Designing a minibinder for a Uma2 family endonuclease

The site on this Uma2 family endonuclease from Rhodospirillales posed a mixed chemical problem. A strand offered backbone groups for hydrogen bonding, while nearby aliphatic side chains lay among charged ones, so a partner had to cover nonpolar surface while accommodating polar neighbours. All structures here were computed, and each outcome is a prediction from a modelled interface, not a measurement.

Target sequence: MYRSLCEAVEARALPCEVYPDGMTVRIDPSTAFEPDALLRCGEPLDPDAITVEDPLLVVEVVSPSSEGSDTGHKLAGYFRVPSIRHYLIVDPLGRLVIHHQRTEGEEIRTRILTAGTLRLDPPGIEVEIEGFFPKQRREG

Starting binder: GATLEITVSKPLTDEVLENLNKIIIDAYFEMREKYKDLDEKKLIEVYANILFDKSSKILRIKLTAEQ

Backbone model:
Amino acid sequence: MYRSLCEAVEARALPCEVYPDGMTVRIDPSTAFEPDALLRCGEPLDPDAITVEDPLLVVEVVSPSSEGSDTGHKLAGYFRVPSIRHYLIVDPLGRLVIHHQRTEGEEIRTRILTAGTLRLDPPGIEVEIEGFFPKQRREG
Amino acid sequence: GATLEITVSKPLTDEVLENLNKIIIDAYFEMREKYKDLDEKKLIEVYANILFDKSSKILRIKLTAEQ
């Protein structure tokens, strides 16, 4: 997942960076989340930054044993941050991606994909869903 | 692959967003628990039906299937 996003950004030469786990997104003075990955575009952050104020895309990885109401609160929380246009929920074992997208007029468009290409616009990248999941087999 | 689109065009209060995501996640795990032996395309169709049932009871959601 992280690598797939990085490759997509690099392929388009976009001024964007993908951050793995460990970066904080502040929702309000008393609320912050740490997504499993995030993508941000613009001027480079301070190398020592641990908080991102303007993420474009956030990713949360779930599993059957760890699902819960937390993902419901996170959708509401994340979309209070104006810069966030995309929230991905990835189930790597179930091989499914849920894409919540903020559209014009404050609408949410949700896509549920099991295969194929996911288009994230902005910033204008395409990512193969298979790169989000464990490989099912190896040659030989 | 199979794709399902859901569009929500109501005022996006925190309550609406929490309910939307809860319905989607609950429907996803219901599908996986009850229908794990179906092929991928059939699973998406089942998922769409579960979502439609849950949303008609709790939220008004416009569902668009592109497959």

Initially, the binder's first strand paired with target Ile108, Thr110 and Ile112, its first helix lay across the adjoining surface, and its second helix reached target Ile112 and Thr114. Each variant changed the best binder so far, called the reference.

1. The predicted verdict on isoleucine 44 to methionine was a gain. In the second helix, isoleucine had made no stable target contact, whereas methionine rested against target Ile112 and Thr114. Its longer reach probably outweighed the loss of polar links to target Arg111 and Thr71 elsewhere. The change was kept.

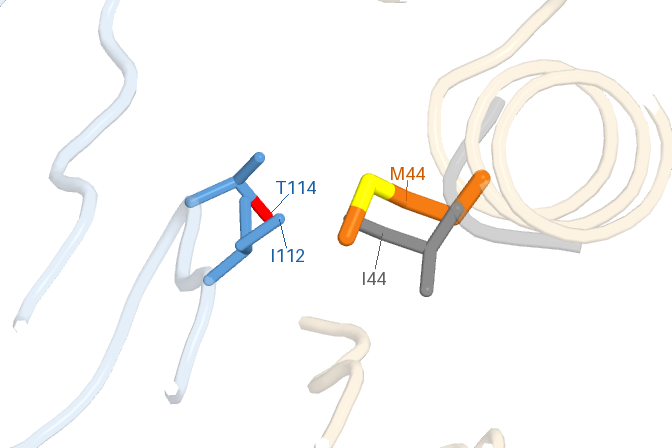
Isoleucine 44 to methionine beside target Ile112 and Thr114, with the old side chain gray, the new one orange and target residues blue. Throughout, dashed lines are the polar contacts of just the one model drawn; the text counts only contacts that most of the models share.

2. According to the prediction, lysine 22 to arginine made the binder better at holding the target, and it was retained. This first-helix lysine had only grazed target Gly68 and Gly72, but arginine settled against Gly68. Its flat guanidinium group may suit the backbone that glycine leaves exposed.

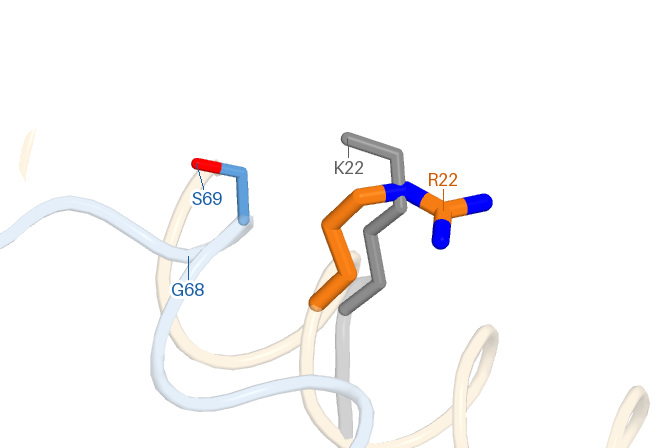
Lysine 22 to arginine near target Gly68 and Ser69.

3. Next came asparagine 21 to glycine, which improved modelled binding and was adopted. Asparagine had hydrogen-bonded to target His100 and the Thr71 backbone and leaned on Leu75, whereas glycine merely brushed the surface. Removing the side chain may have let the first helix sit more favourably, since binder Ile25 now met target Thr71, although other contacts lapsed.

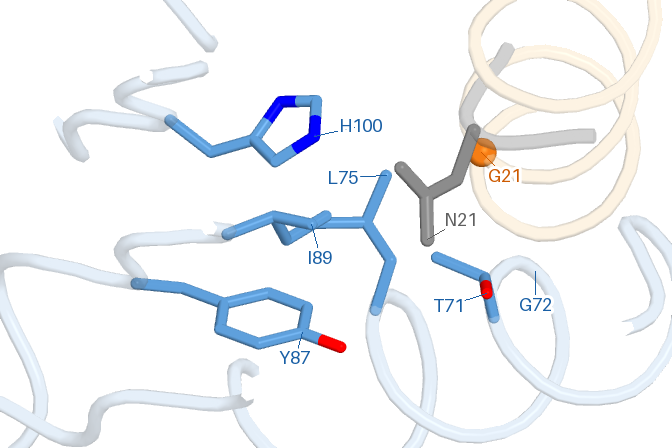
Asparagine 21 to glycine among target Thr71, Gly72, Leu75 and His100.

4. For leucine 17 to aspartate, the computed consequence was a large loss, and the reference stood. Leucine had joined the first helix to target Leu75, Ala76 and Ile108. Aspartate held none of them, and binder Asp14 lost its salt bridge to target Arg80. This nonpolar patch probably could not repay the cost of stripping water from a carboxylate.

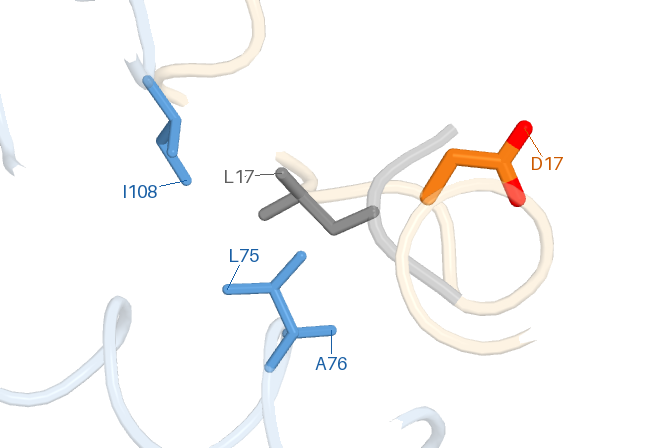
Leucine 17 to aspartate beside target Leu75, Ala76 and Ile108.

5. With alanine 2 to proline and leucine 4 to isoleucine applied, predicted binding was enhanced, and both were carried forward. Loop position 2 still only skimmed the target, while strand position 4 kept its backbone hydrogen bond and packing with target Ile112. The contacts did not explain the gain.

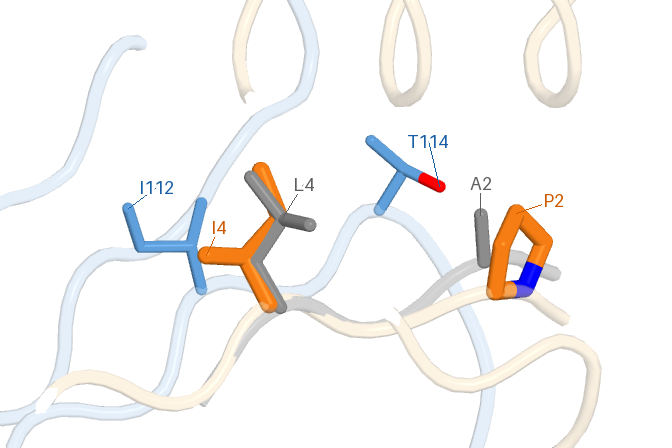
Alanine 2 to proline and leucine 4 to isoleucine near target Ile112 and Thr114.

6. Threonine 7 to isoleucine and lysine 10 to proline together returned a predicted gain, and both entered the reference. Neither old residue had engaged the target firmly. Now Ile7, in the strand, lay against target Glu107, and Pro10, in the following loop, against Glu106 and Glu107. Binder Val8 and Ser9 also gained hydrogen bonds to target Ile108 and Glu107, respectively. The segment may have become better ordered, but neither change could be credited alone.

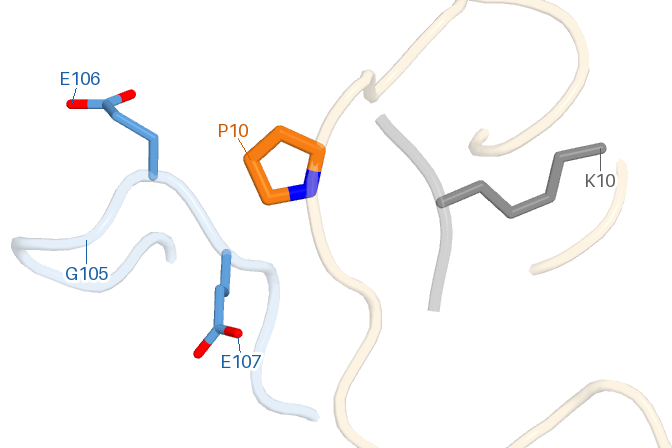
Lysine 10 to proline near target Gly105, Glu106 and Glu107, with the old binder laid onto the new pose.

7. By the prediction, tyrosine 47 to lysine made the binder far worse at holding the target, and it was discarded. From the second helix, tyrosine had covered target Leu96 and Ile112. The variant could not be placed reliably, so its contacts were unknown, but a charge plausibly suited those hydrophobic residues poorly.

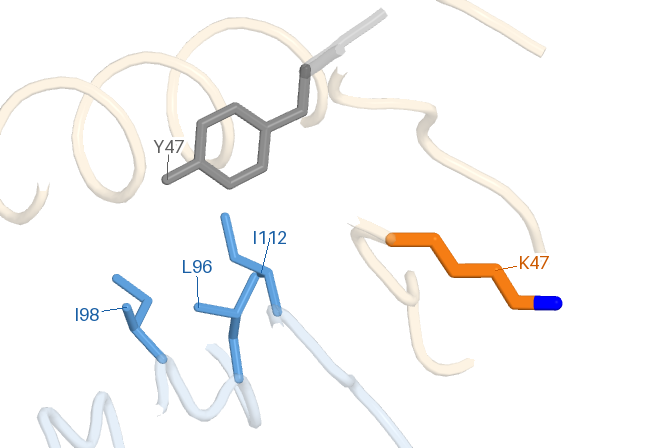
Tyrosine 47 to lysine near target Leu96, Ile98 and Ile112, with the variant laid onto the earlier design's pose.

8. Another variant combined isoleucine 4 to leucine, glycine 21 to alanine and tyrosine 47 to phenylalanine, which worsened modelled binding. Positions 4 and 47 kept their target partners, and alanine made fuller contact than glycine with target Thr71 and Leu75. These contacts neither explained the loss nor singled out a cause, and no change was kept.

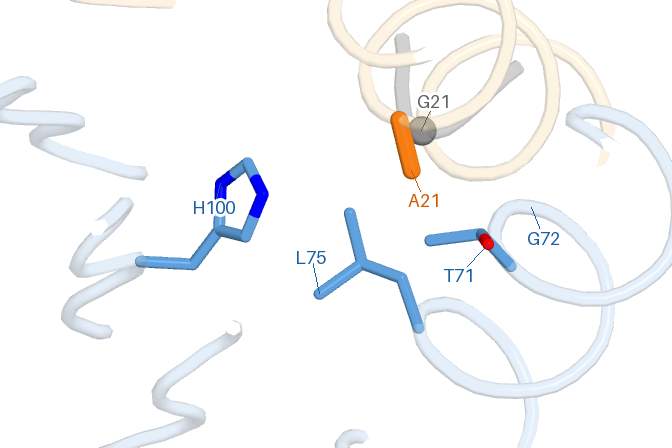
Glycine 21 to alanine among target Thr71, Gly72, Leu75 and His100.

9. Valine 8 to threonine with lysine 36 to proline made little difference to computed complex formation, so the reference remained. Threonine preserved the strand's backbone hydrogen bond to target Ile108, and binder Ile7 gained contact with target Arg109. Loop position 36 had no lasting target contact in either form.

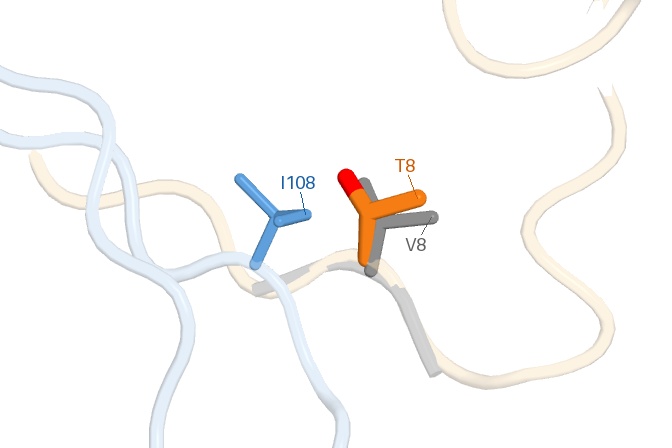
Valine 8 to threonine beside target Ile108.

10. With valine 8 to threonine applied alone, predicted binding was maintained, and the reference was again unchanged. The bond to target Ile108 persisted and the added Arg109 contact recurred. Both residues are beta-branched and favour strands, which probably made them interchangeable where the backbone supplied the contact.

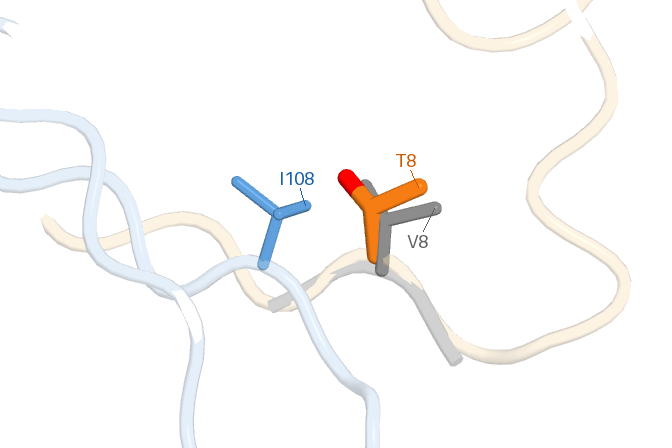
Valine 8 to threonine, shown with target Ile108.

11. The computed verdict on isoleucine 6 to aspartate with glutamate 40 to isoleucine was a large loss, and both were dropped. Asp6 kept the backbone bond to target Thr110, while Ile40, in the second helix, still touched target Thr114 but lacked glutamate's hydrogen bond. Binder Glu18 and Arg22 also lost contacts. Aspartate's poor strand propensity, the missing bond, or both could have been responsible.

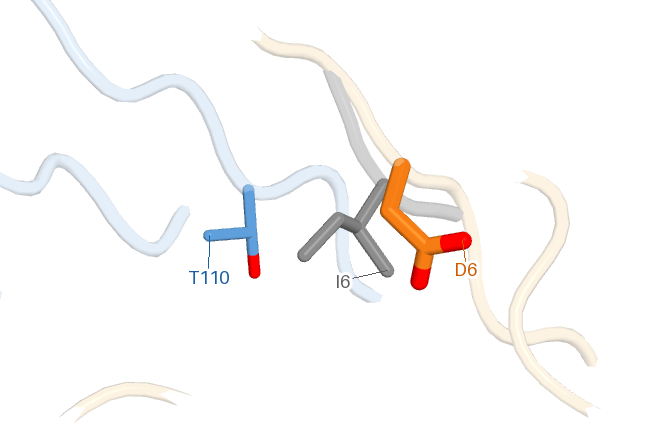
Isoleucine 6 to aspartate beside target Thr110.

12. According to the prediction, lysine 42 to glutamate left the binder about as good at holding the target, and it was not adopted. Neither residue engaged the target steadily from this second-helix position, which probably explained why charge reversal was tolerated.

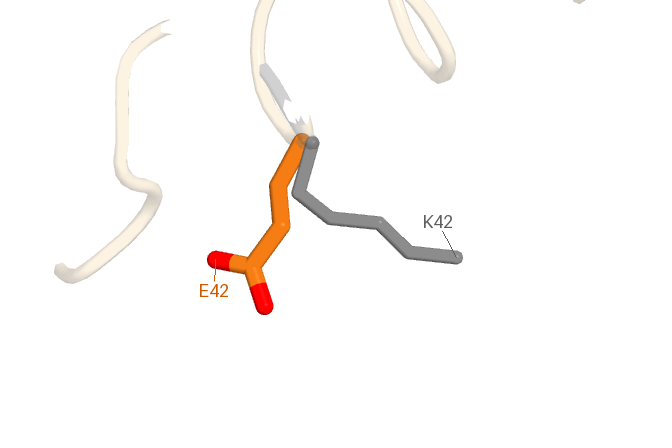
Lysine 42 to glutamate, with no target residue close enough to be drawn.

13. There followed serine 9 to glutamate, which left expected binding much the same and the reference in place. This strand residue still lay against target Glu107, but a hydrogen bond gave way to neighbouring like charges. Solvent may have screened the repulsion.

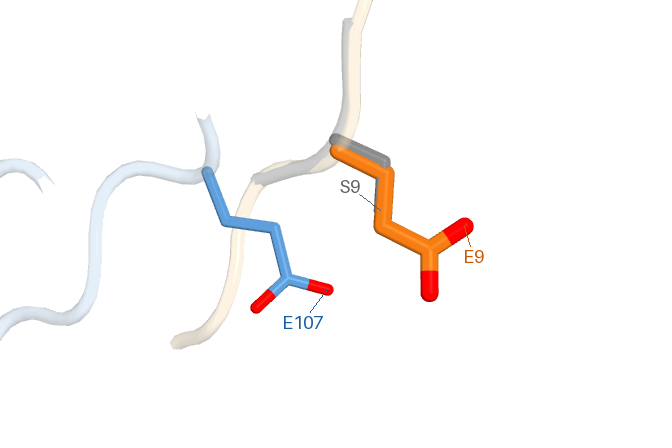
Serine 9 to glutamate beside target Glu107.

14. For glutamate 5 to threonine, valine 8 to threonine and alanine 65 to leucine, the predicted consequence was a gain, and all were kept. Strand position 5 gave up its salt bridge to target Arg109, Thr8 retained the backbone bond to target Ile108, and position 65, in the second strand, still lacked stable target contact. Elsewhere, binder Leu20 gained packing with target His100 and Ile108, while binder Ser9 released target Glu107. Since Thr8 alone had been neutral, the gain probably required at least one of the other changes.

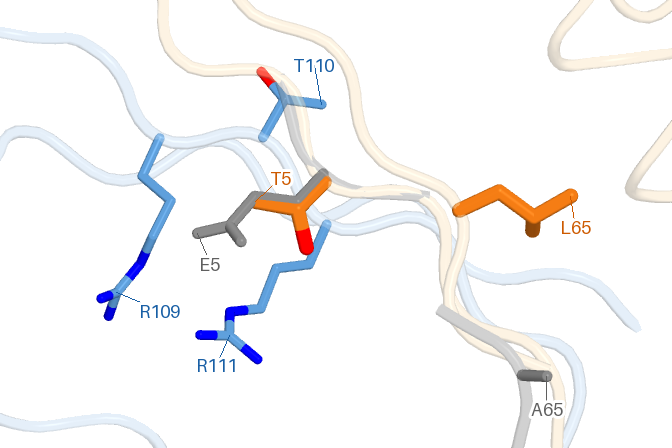
Glutamate 5 to threonine and alanine 65 to leucine, shown with target Arg109, Thr110 and Arg111.

15. With tyrosine 47 to leucine applied, modelled binding was roughly maintained, and the reference kept tyrosine. Leucine lost the contact with target Leu96 but preserved that with Ile112. Set beside the lysine variant, this suggested that nonpolar character mattered more here than an aromatic ring.

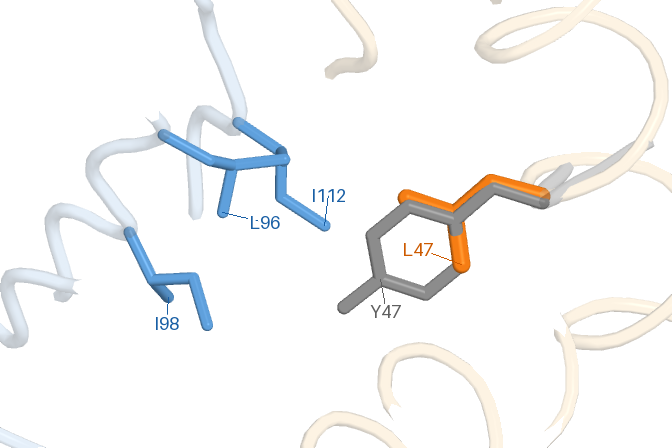
Tyrosine 47 to leucine near target Leu96, Ile98 and Ile112.

16. Isoleucine 6 to proline returned a large predicted loss and was rejected. Isoleucine had paired through its backbone with target Thr110, whereas the variant had no dependable modelled placement. Proline lacks an amide hydrogen and constrains the backbone, so it probably disrupted the strand pairing.

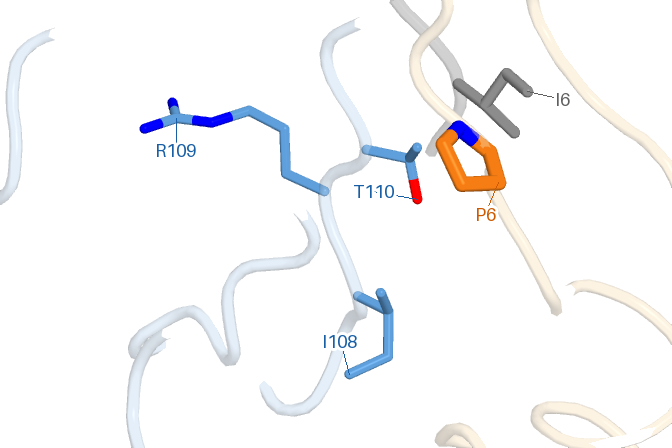
Isoleucine 6 to proline near target Ile108, Arg109 and Thr110, with the variant laid onto the earlier design's pose.

The best design was variant 14, predicted to bind far better than the start, with a confidently modelled interface. It carried Pro2, Ile4, Thr5, Ile7, Thr8, Pro10, Gly21, Arg22, Met44 and Leu65.

Final binder: GPTITIITSPPLTDEVLENLGRIIIDAYFEMREKYKDLDEKKLMEVYANILFDKSSKILRIKLTLEQ

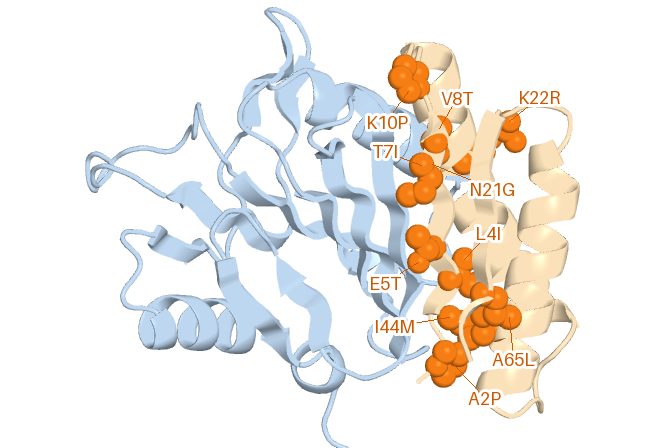
The whole final complex, with the target pale blue, the binder pale orange and side chains that differ from the start as orange spheres.

Overall, the predictions favoured strand-forming residues at binder positions 4, 6 and 8, paired with target Ile112, Thr110 and Ile108, with Ile7 and Pro10 together beside target Glu107. They favoured hydrophobic side chains on the binder's helices: leucine at 17 near target Ala76, and methionine at 44 and tyrosine or leucine at 47 against target Ile112. Facing the target helix around Gly68 and Thr71, they preferred glycine at 21 and arginine at 22. Binder Ile24, Tyr28 and Phe29 also lined the interface but were never varied. The changes to avoid, on these predictions, were charged residues at the nonpolar contacts of positions 17 and 47, and proline, or possibly aspartate, at position 6.